Engineer: The target is a DUF4224 domain-containing protein from Rhodobacterales: MAQGICRMTPVEVPVLELLMREREKALSPREWKFRLAGYGYEIRDVAGRQMVTKLPENTDLGFLPAQGC

The starting antibody Fv, numbered sequentially along each chain, is: VH: EVKLDETGGGLVQPGRPMKLSCVASGFIDEYMYMNWVRQSPEKGLEWVAQIDSEEFNYETYYSDSVKGRFTISRDDSKSSVYLQMNNLRVEDMGIYYCTGKRGFYIYWGQGTSVTVSS VL: DVVMTQTPLSLPVSLGDQASISCRSSQSLDPELANFFFRWYLQKPGQSPKVLIYKASNRASGVPDRFSGSGSGTDFTLKISRVEAEDLGVYFCSQENPDSFTFGGGTKLEIK

Folding the sequences together gives this model.
């Protein structure tokens, strides 16, 4: 375990892997969100945490893990 | 379903200003990227301007043909997007469409006509 | 700047014919980005453009299966297997990037 507390994510593993893979390719947060929109996902800031939403249904899938995990 | 309604077009003399408005209804929220696109017989469809969502601090982008003359803005509390057009030229004439994008989906308004004539 | 070159500019057909329209991008952008926001539209007189195909190959809701999109990267094709009267009008392609939105010049599909 990392040096802090990690929260488990309800985001399914295949989706989480996609989001993180595309984050690694992106040169900026704007490009990352642009890429995710292409796969039908959106990342929103909700009270300092990042919520993953499936589009166009606007179905919240869950928060991303906190940094440091 | 998102519906977009443009207003504010009409006849204007070269060098004068005009302001276009776009009101969104349906599933509009502060997460949509909003654009203006215009259409003329000479140049076809041309992108004009984009304004980002609140998450990206409402950053704006312009085509080279309008930079310094046009300003895009939005007011999410009114579900509205605006295009302030200054120093209009004859080549700015056309039908102006408001578009909204969320994910890979895009929504178009019905357009408002701008005629620039002396 | 990205330029979208669309051919042909005019496509006369008889009803029931196959039709094929090409669109080529002047730049070879990231292939995934190039396809995500590549779209085909049909515009009928007095109307705004209506999306036919998104993501290069996905038909929009209510679009008949006689329409198909293909291609990737810089070369894209729209095919209509059997042209019907409601298919007549002007077809546009477009491609979106993070900071730009570019359209083809249009193809008028019309009766011979």
């Amino acid at each position: 375990m990392a040096q802090g507390i990690c929260r488990m994510t309800p985001v399914e593993v295949p989706v989480l892997e996609l989001l993180m893979r595309e984050r690694e390719k992106a040169l900026s947060p704007r490009e990352w969100k642009f890429r995710l929109a292409g796969y039908g996902y959106e990342i929103r800031d909700v009270a300092g945490r990042q919520m993953v939403t499936k589009l166009p249904e606007n179905t919240d899938l869950g928060f991303l893990p906190a940094q440091g995990c | 379903e998102v519906k977009l309604d443009e207003t504010g077009g009409g006849l204007v003399q070269p060098g004068r200003p005009m302001k276009l408005s776009c009101v969104a209804s349906g599933f509009i929220d502060e997460y949509m990227y909003m654009n203006w696109v215009r259409q003329s017989p000479e140049k076809g469809l041309e992108w004009v301007a984009q304004i980002d969502s609140e998450e990206f601090n409402y950053e704006t982008y312009y085509s080279d043909s309008v930079k310094g003359r046009f300003t895009i803005s939005r007011d999410d509390s009114k579900s509205s997007v605006y295009l302030q057009m200054n120093n209009l030229r004859v080549e700015d004439m056309g039908i102006y469409y408001c578009t909204g994008k969320r994910g890979f989906y895009i929504y178009w308004g019905q357009g408002t006509s701008v005629t620039v004539s002396s | 700047d990205v330029v979208m070159t669309q051919t042909p500019l005019s496509l006369p057909v008889s009803l029931g014919d196959q039709a094929s329209i090409s669109c080529r991008s002047s730049q070879s952008l990231d292939p995934e980005l190039a396809n995500f926001f590549f779209r085909w539209y049909l515009q009928k007189p007095g109307q705004s453009p209506k999306v036919l195909i998104y993501k290069a190959s996905n038909r929009a809701s209510g679009v008949p299966d006689r329409f198909s999109g293909s291609g990737s990267g810089t070369d894209f094709t729209l095919k209509i297997s059997r042209v019907e009267a409601e298919d007549l009008g002007v077809y546009f392609c477009s491609q979106e990037n993070p900071d730009s939105f570019t359209f083809g010049g249009g193809t008028k599909l019309e009766i011979k």

How does it sit?

Analyst: The predictions give it no reliable placement. All structures and outcomes here are computed, and nothing is measured.

Engineer: What about heavy G103→L / light N97→S, in the two CDR3 loops?

Analyst: That candidate scores below the start. Neither design docks convincingly, so contacts cannot say why.

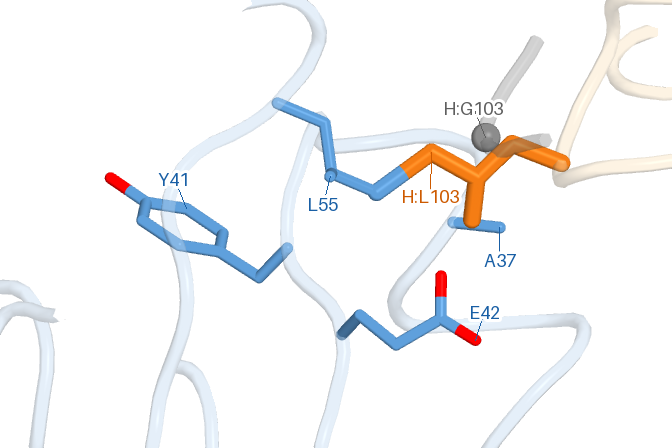
Heavy G103→L with target A37, Y41, E42 and L55, showing the old side chain in gray, the new in orange and the target in blue. Only one of the repeated predictions is pictured each time, with dashes for its possible hydrogen bonds; the text follows the consensus of the predictions, so the two can differ.

Engineer: And heavy Y105→T / light E32→L, in CDR-H3 and CDR-L1?

Analyst: It is a poorer predicted binder. An aromatic ring and a negative charge go, but the placement remains too uncertain to interpret.

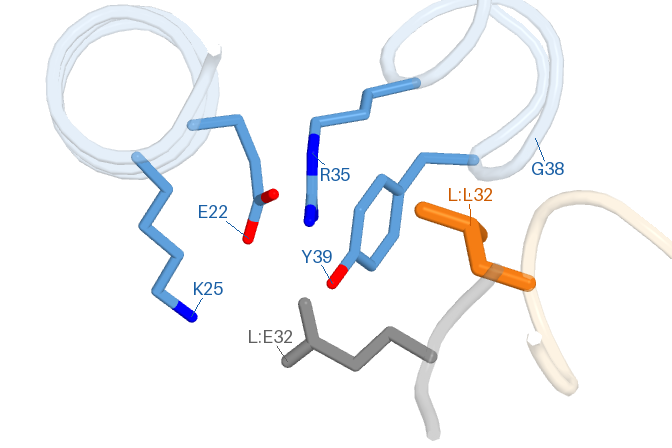
Light E32→L with target E22, K25, R35, G38 and Y39.

Engineer: Heavy E55→D / heavy G103→L?

Analyst: The pair is computed to be unfavorable. With a shorter acid in CDR-H2 and more bulk in CDR-H3, the Fv still finds no definite site.

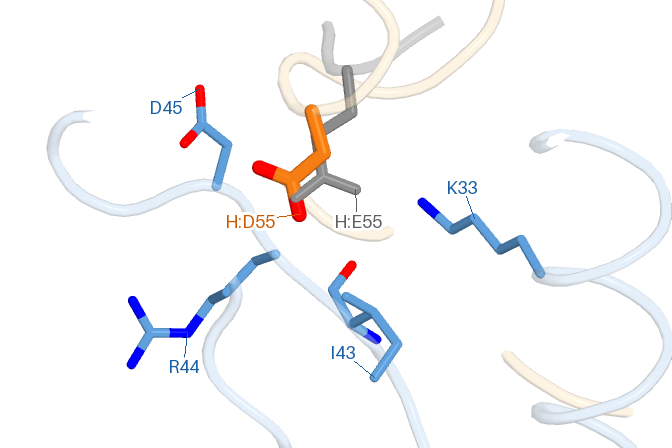
Heavy E55→D with target K33, I43, R44 and D45.

Engineer: Heavy Y105→F / light N97→T?

Analyst: This scores above the start and becomes the incumbent. A pose emerges, with heavy F105 against target P56 and light T97 grazing target F34. A phenyl ring suits proline's nonpolar surface, though either swap could be responsible.

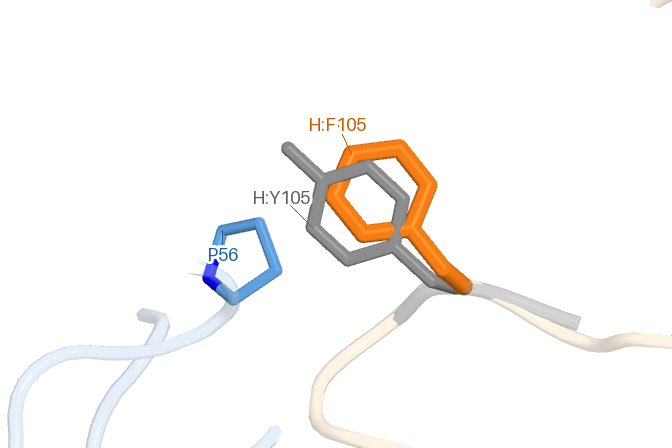
Heavy Y105→F with target P56.

Engineer: Light F36→N, in CDR-L1?

Analyst: It is predicted to strengthen binding and is kept. The phenylalanine lies against target R35, G38 and Y39, while asparagine meets only G38. Heavy Y31 and Y33 lose contact with target T53 and K33 respectively, but light D30 gains a salt bridge to target K25. Perhaps a smaller residue lets the loop settle better against the helix.

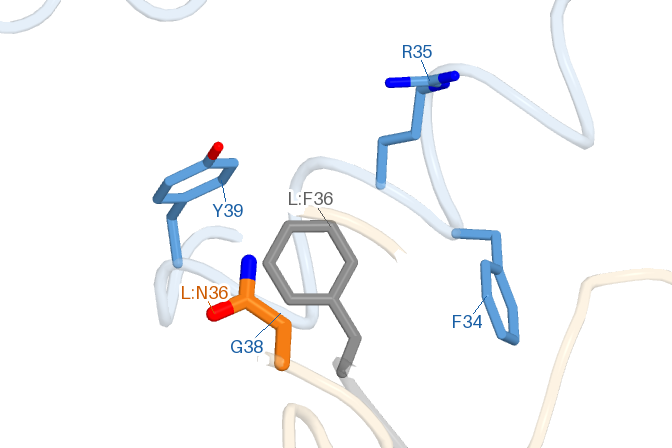
Light F36→N with target F34, R35, G38 and Y39.

Engineer: Heavy G103→H / heavy F104→Y / heavy F105→V / light P98→S?

Analyst: The candidate scores far below the incumbent, and the pose dissolves. In the incumbent, heavy G103 skims target A37 and L55, heavy F104 makes a backbone hydrogen bond with A37, and heavy F105 covers P56. Light P98 rests on target F34 and hydrogen-bonds to R30 through its backbone. With all these positions changed, none can be blamed alone.

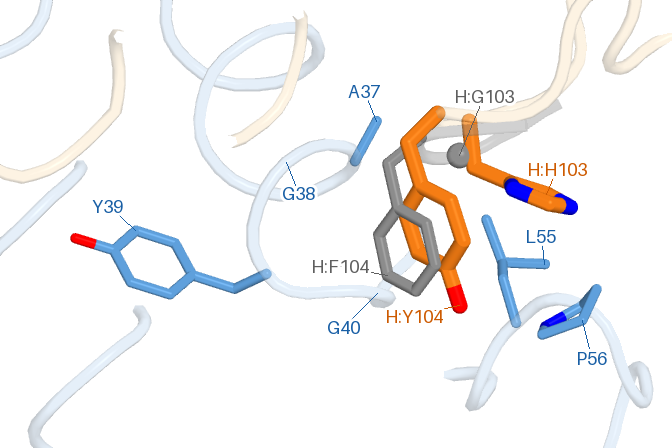
Heavy F104→Y and G103→H with target A37, G38, Y39, G40, L55 and P56.

Engineer: Light N36→L / light E96→Q?

Analyst: Together they are predicted to weaken binding. Leucine reaches target R35 and Y39 as well as G38, as phenylalanine did, and the light D30 bridge to target K25 disappears. That fits a preference for something small and polar here. However, light 96, in CDR-L3, also loosens against target F34, and heavy Q50 loses its hydrogen bond to target R30.

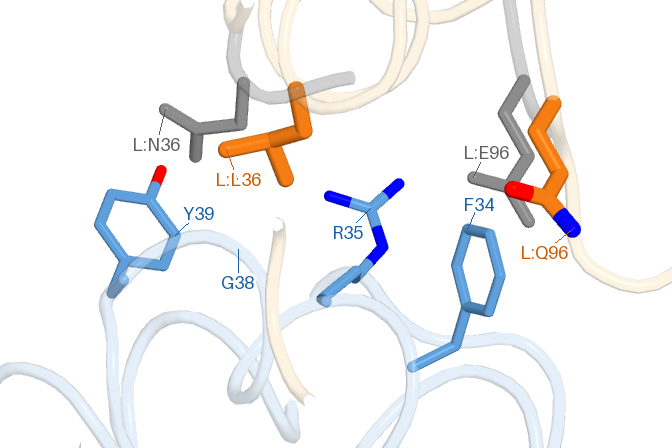
Light N36→L and E96→Q with target F34, R35, G38 and Y39.

Engineer: Heavy F104→Y / light L33→I?

Analyst: This is a better predicted binder, and both swaps carry forward. Heavy Y104 keeps the backbone bond to target A37 and adds Y39 to its contacts with G38 and G40, where glycines leave room for a ring. Light I33 gives up target F34 but stays on R35, which now also touches light D30 and forms a salt bridge with light E32. Light E32 meets target K25 too. These gains may outweigh losing the heavy Q50 bond to target R30 and the light D30 bridge to K25.

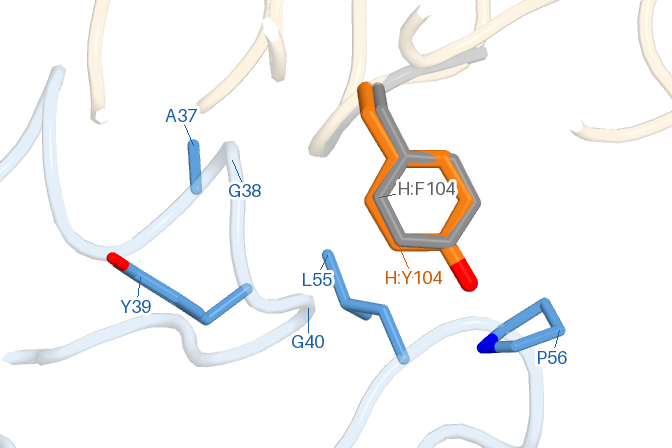
Heavy F104→Y with target A37, G38, Y39, G40, L55 and P56.

Engineer: Heavy K101→W, in CDR-H3?

Analyst: It scores below the incumbent. Lysine has no lasting target contact, whereas tryptophan reaches target F34, and the heavy Q50 bond to R30 returns. But heavy E55, light D30 and light E32 lose their packing against target K33, R35 and K25 respectively. In this setting, the large ring may shift its neighbors.

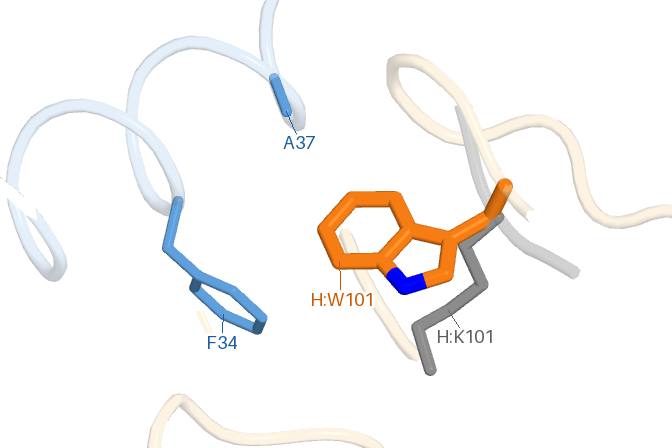
Heavy K101→W with target F34 and A37.

Engineer: Heavy D29→F / heavy Y31→D / light N35→R / light E96→Q?

Analyst: The set is computed to be favorable and becomes the incumbent, though the contacts hardly explain it. Heavy 29 and light 35 make no consistent contact before or after. Heavy 31, in CDR-H1, trades packing against target E42 and R44 for a like charge near E42. Light Q96 only brushes target F34, and light E32 loses its K25 contact and R35 bridge. The visible gain is heavy R102 settling against target E42.

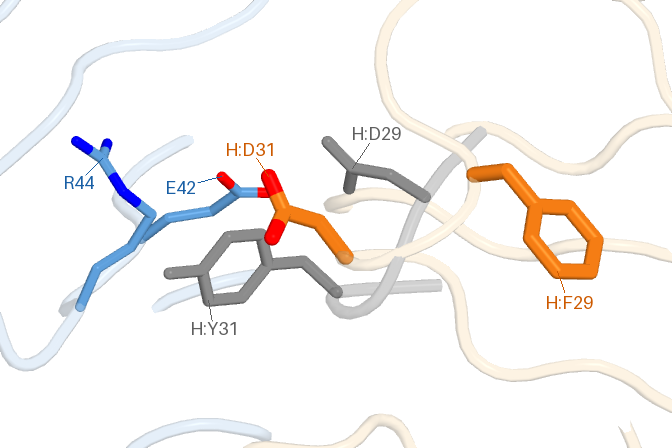
Heavy Y31→D and D29→F with target E42 and R44.

Engineer: What does heavy K101→W do on this background?

Analyst: It scores about level, so the incumbent stays. Lysine now touches target F34 itself, so tryptophan offers no new partner. A swap's effect can depend on its surroundings.

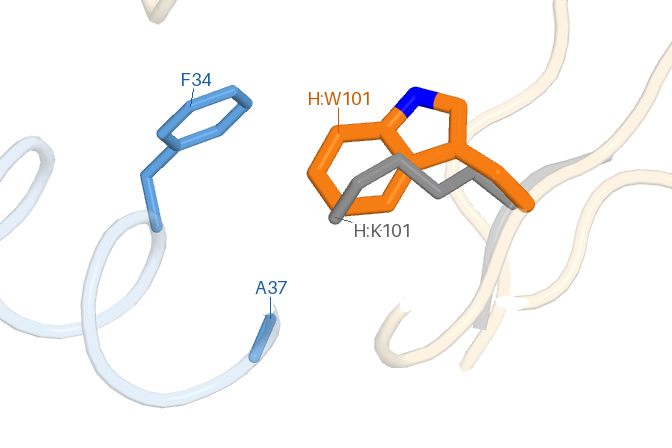
Heavy K101→W with target F34 and A37.

Engineer: Heavy D52→G / light D30→N / light P98→G / light D99→E?

Analyst: That makes a far poorer predicted binder, with no dependable placement. The swaps remove the acids bridging heavy 52 to target R30 and light 30 to target R35. They also replace the rigid proline on target F34 and lengthen light 99, which grazes R30. Lost charge pairing and a floppier CDR-L3 are both plausible causes.

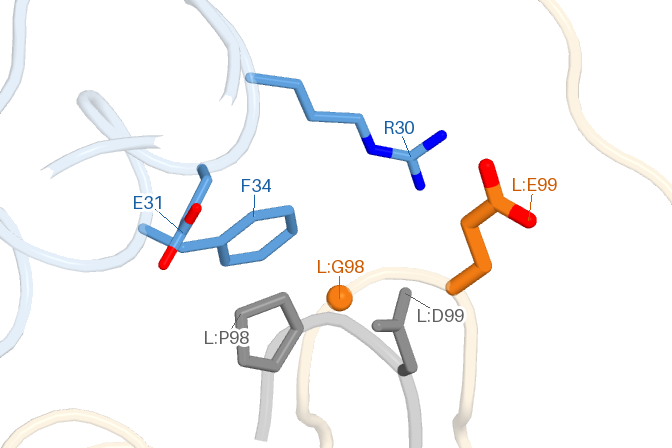
Light P98→G and D99→E with target R30, E31 and F34.

Engineer: Heavy I28→L, in CDR-H1?

Analyst: Predicted binding is essentially unchanged, and the swap is dropped. Isoleucine only skims target N58, so leucine losing that touch appears to cost little.

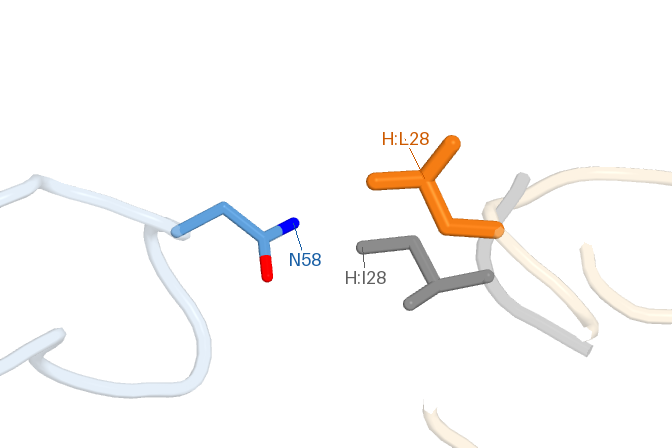
Heavy I28→L with target N58.

Engineer: Heavy I28→T / heavy K101→W?

Analyst: The candidate scores about even, leaving the incumbent in place. Threonine also lets go of target N58, and tryptophan meets target F34 as lysine does. Heavy R102 stops packing against target E42, without evident penalty.

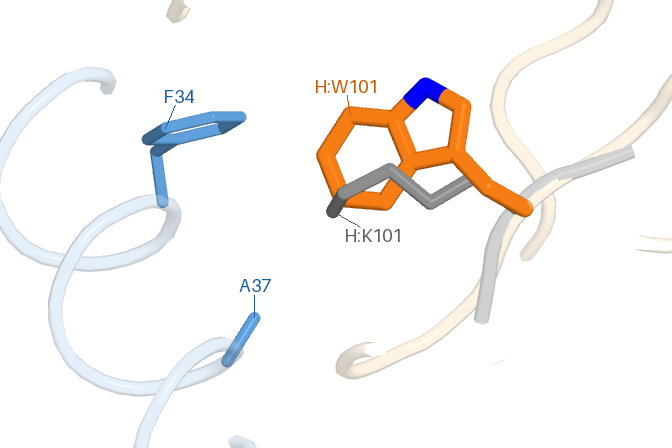
Heavy K101→W with target F34 and A37.

Engineer: Heavy S53→I, in CDR-H2?

Analyst: It is computed to be neutral and is not kept. Serine has no stable contact and isoleucine just reaches target K33, probably burying too little surface to matter.

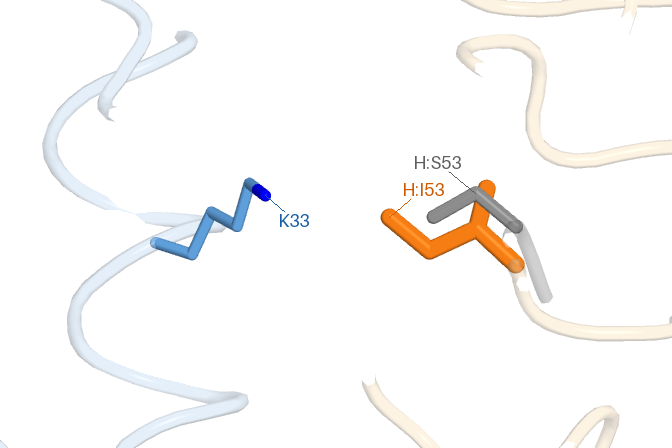
Heavy S53→I with target K33.

Engineer: Heavy Y104→N / light F37→R / light K55→R / light P98→I?

Analyst: These are predicted to weaken binding greatly, and no clear pose survives. They strip the heavy Y104 ring from target G38, Y39 and G40, and put a charge where light F37 covers target F34, A37 and G38. They also replace light P98 and light K55, the CDR-L2 residue that hydrogen-bonds to the target G38 backbone. Lost nonpolar packing is a likely cause, but no swap is isolated.

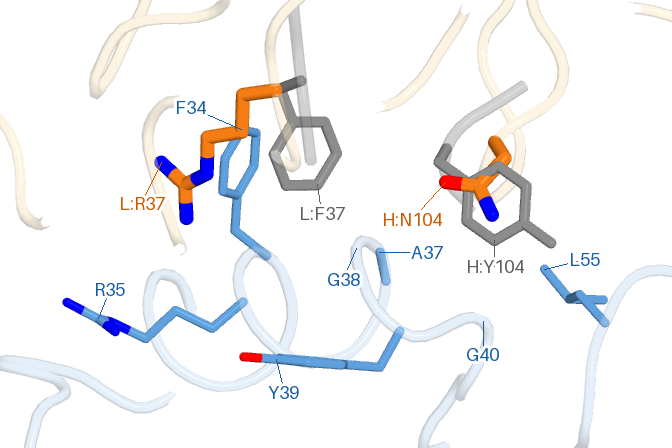
Light F37→R and heavy Y104→N, laid onto the incumbent's pose, with target F34, R35, A37, G38, Y39, G40 and L55.

Engineer: Which design comes out best?

Analyst: The incumbent, carrying heavy D29→F / Y31→D / F104→Y / Y105→F and light L33→I / N35→R / F36→N / E96→Q / N97→T. It scores far above the start, with a moderately confident interface. Its sequence is: VH: EVKLDETGGGLVQPGRPMKLSCVASGFIFEDMYMNWVRQSPEKGLEWVAQIDSEEFNYETYYSDSVKGRFTISRDDSKSSVYLQMNNLRVEDMGIYYCTGKRGYFIYWGQGTSVTVSS VL: DVVMTQTPLSLPVSLGDQASISCRSSQSLDPEIARNFFRWYLQKPGQSPKVLIYKASNRASGVPDRFSGSGSGTDFTLKISRVEAEDLGVYFCSQQTPDSFTFGGGTKLEIK

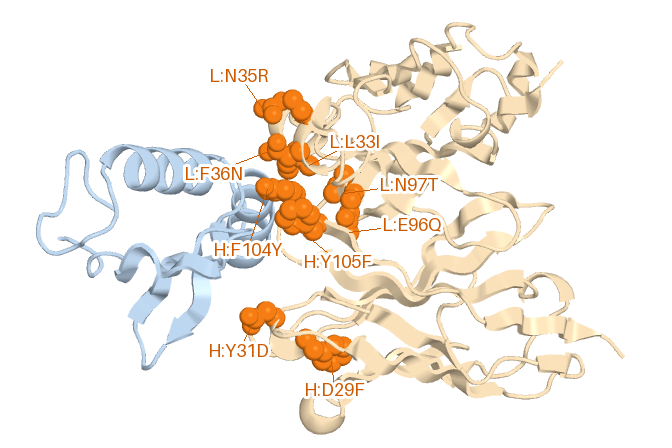
The whole final complex, with the target pale blue, the binder pale orange and side chains that differ from the start as orange spheres.

Engineer: What does this target want from a binder?

Analyst: The predictions favor rings over its helical F34, A37 and G38 patch, supplied by heavy Y104, light F37 and light P98, with heavy F105 on target P56 and heavy F56 against target P29, R30 and K33. Around these, they favor opposite charges: heavy D52, heavy E55 and light D30 for target R30, K33 and R35, and heavy R102 for target E42. Light K55 supplies a hydrogen bond to the target backbone, and light 36 does best as a small polar asparagine.

They argue against large hydrophobic residues at light 36, and extra bulk at heavy 53 or 101 brings no predicted gain. Above all, avoid replacing several core rings or bridging acids together. Every candidate that does so loses its pose, although each also changes light P98, so the individual costs remain unknown.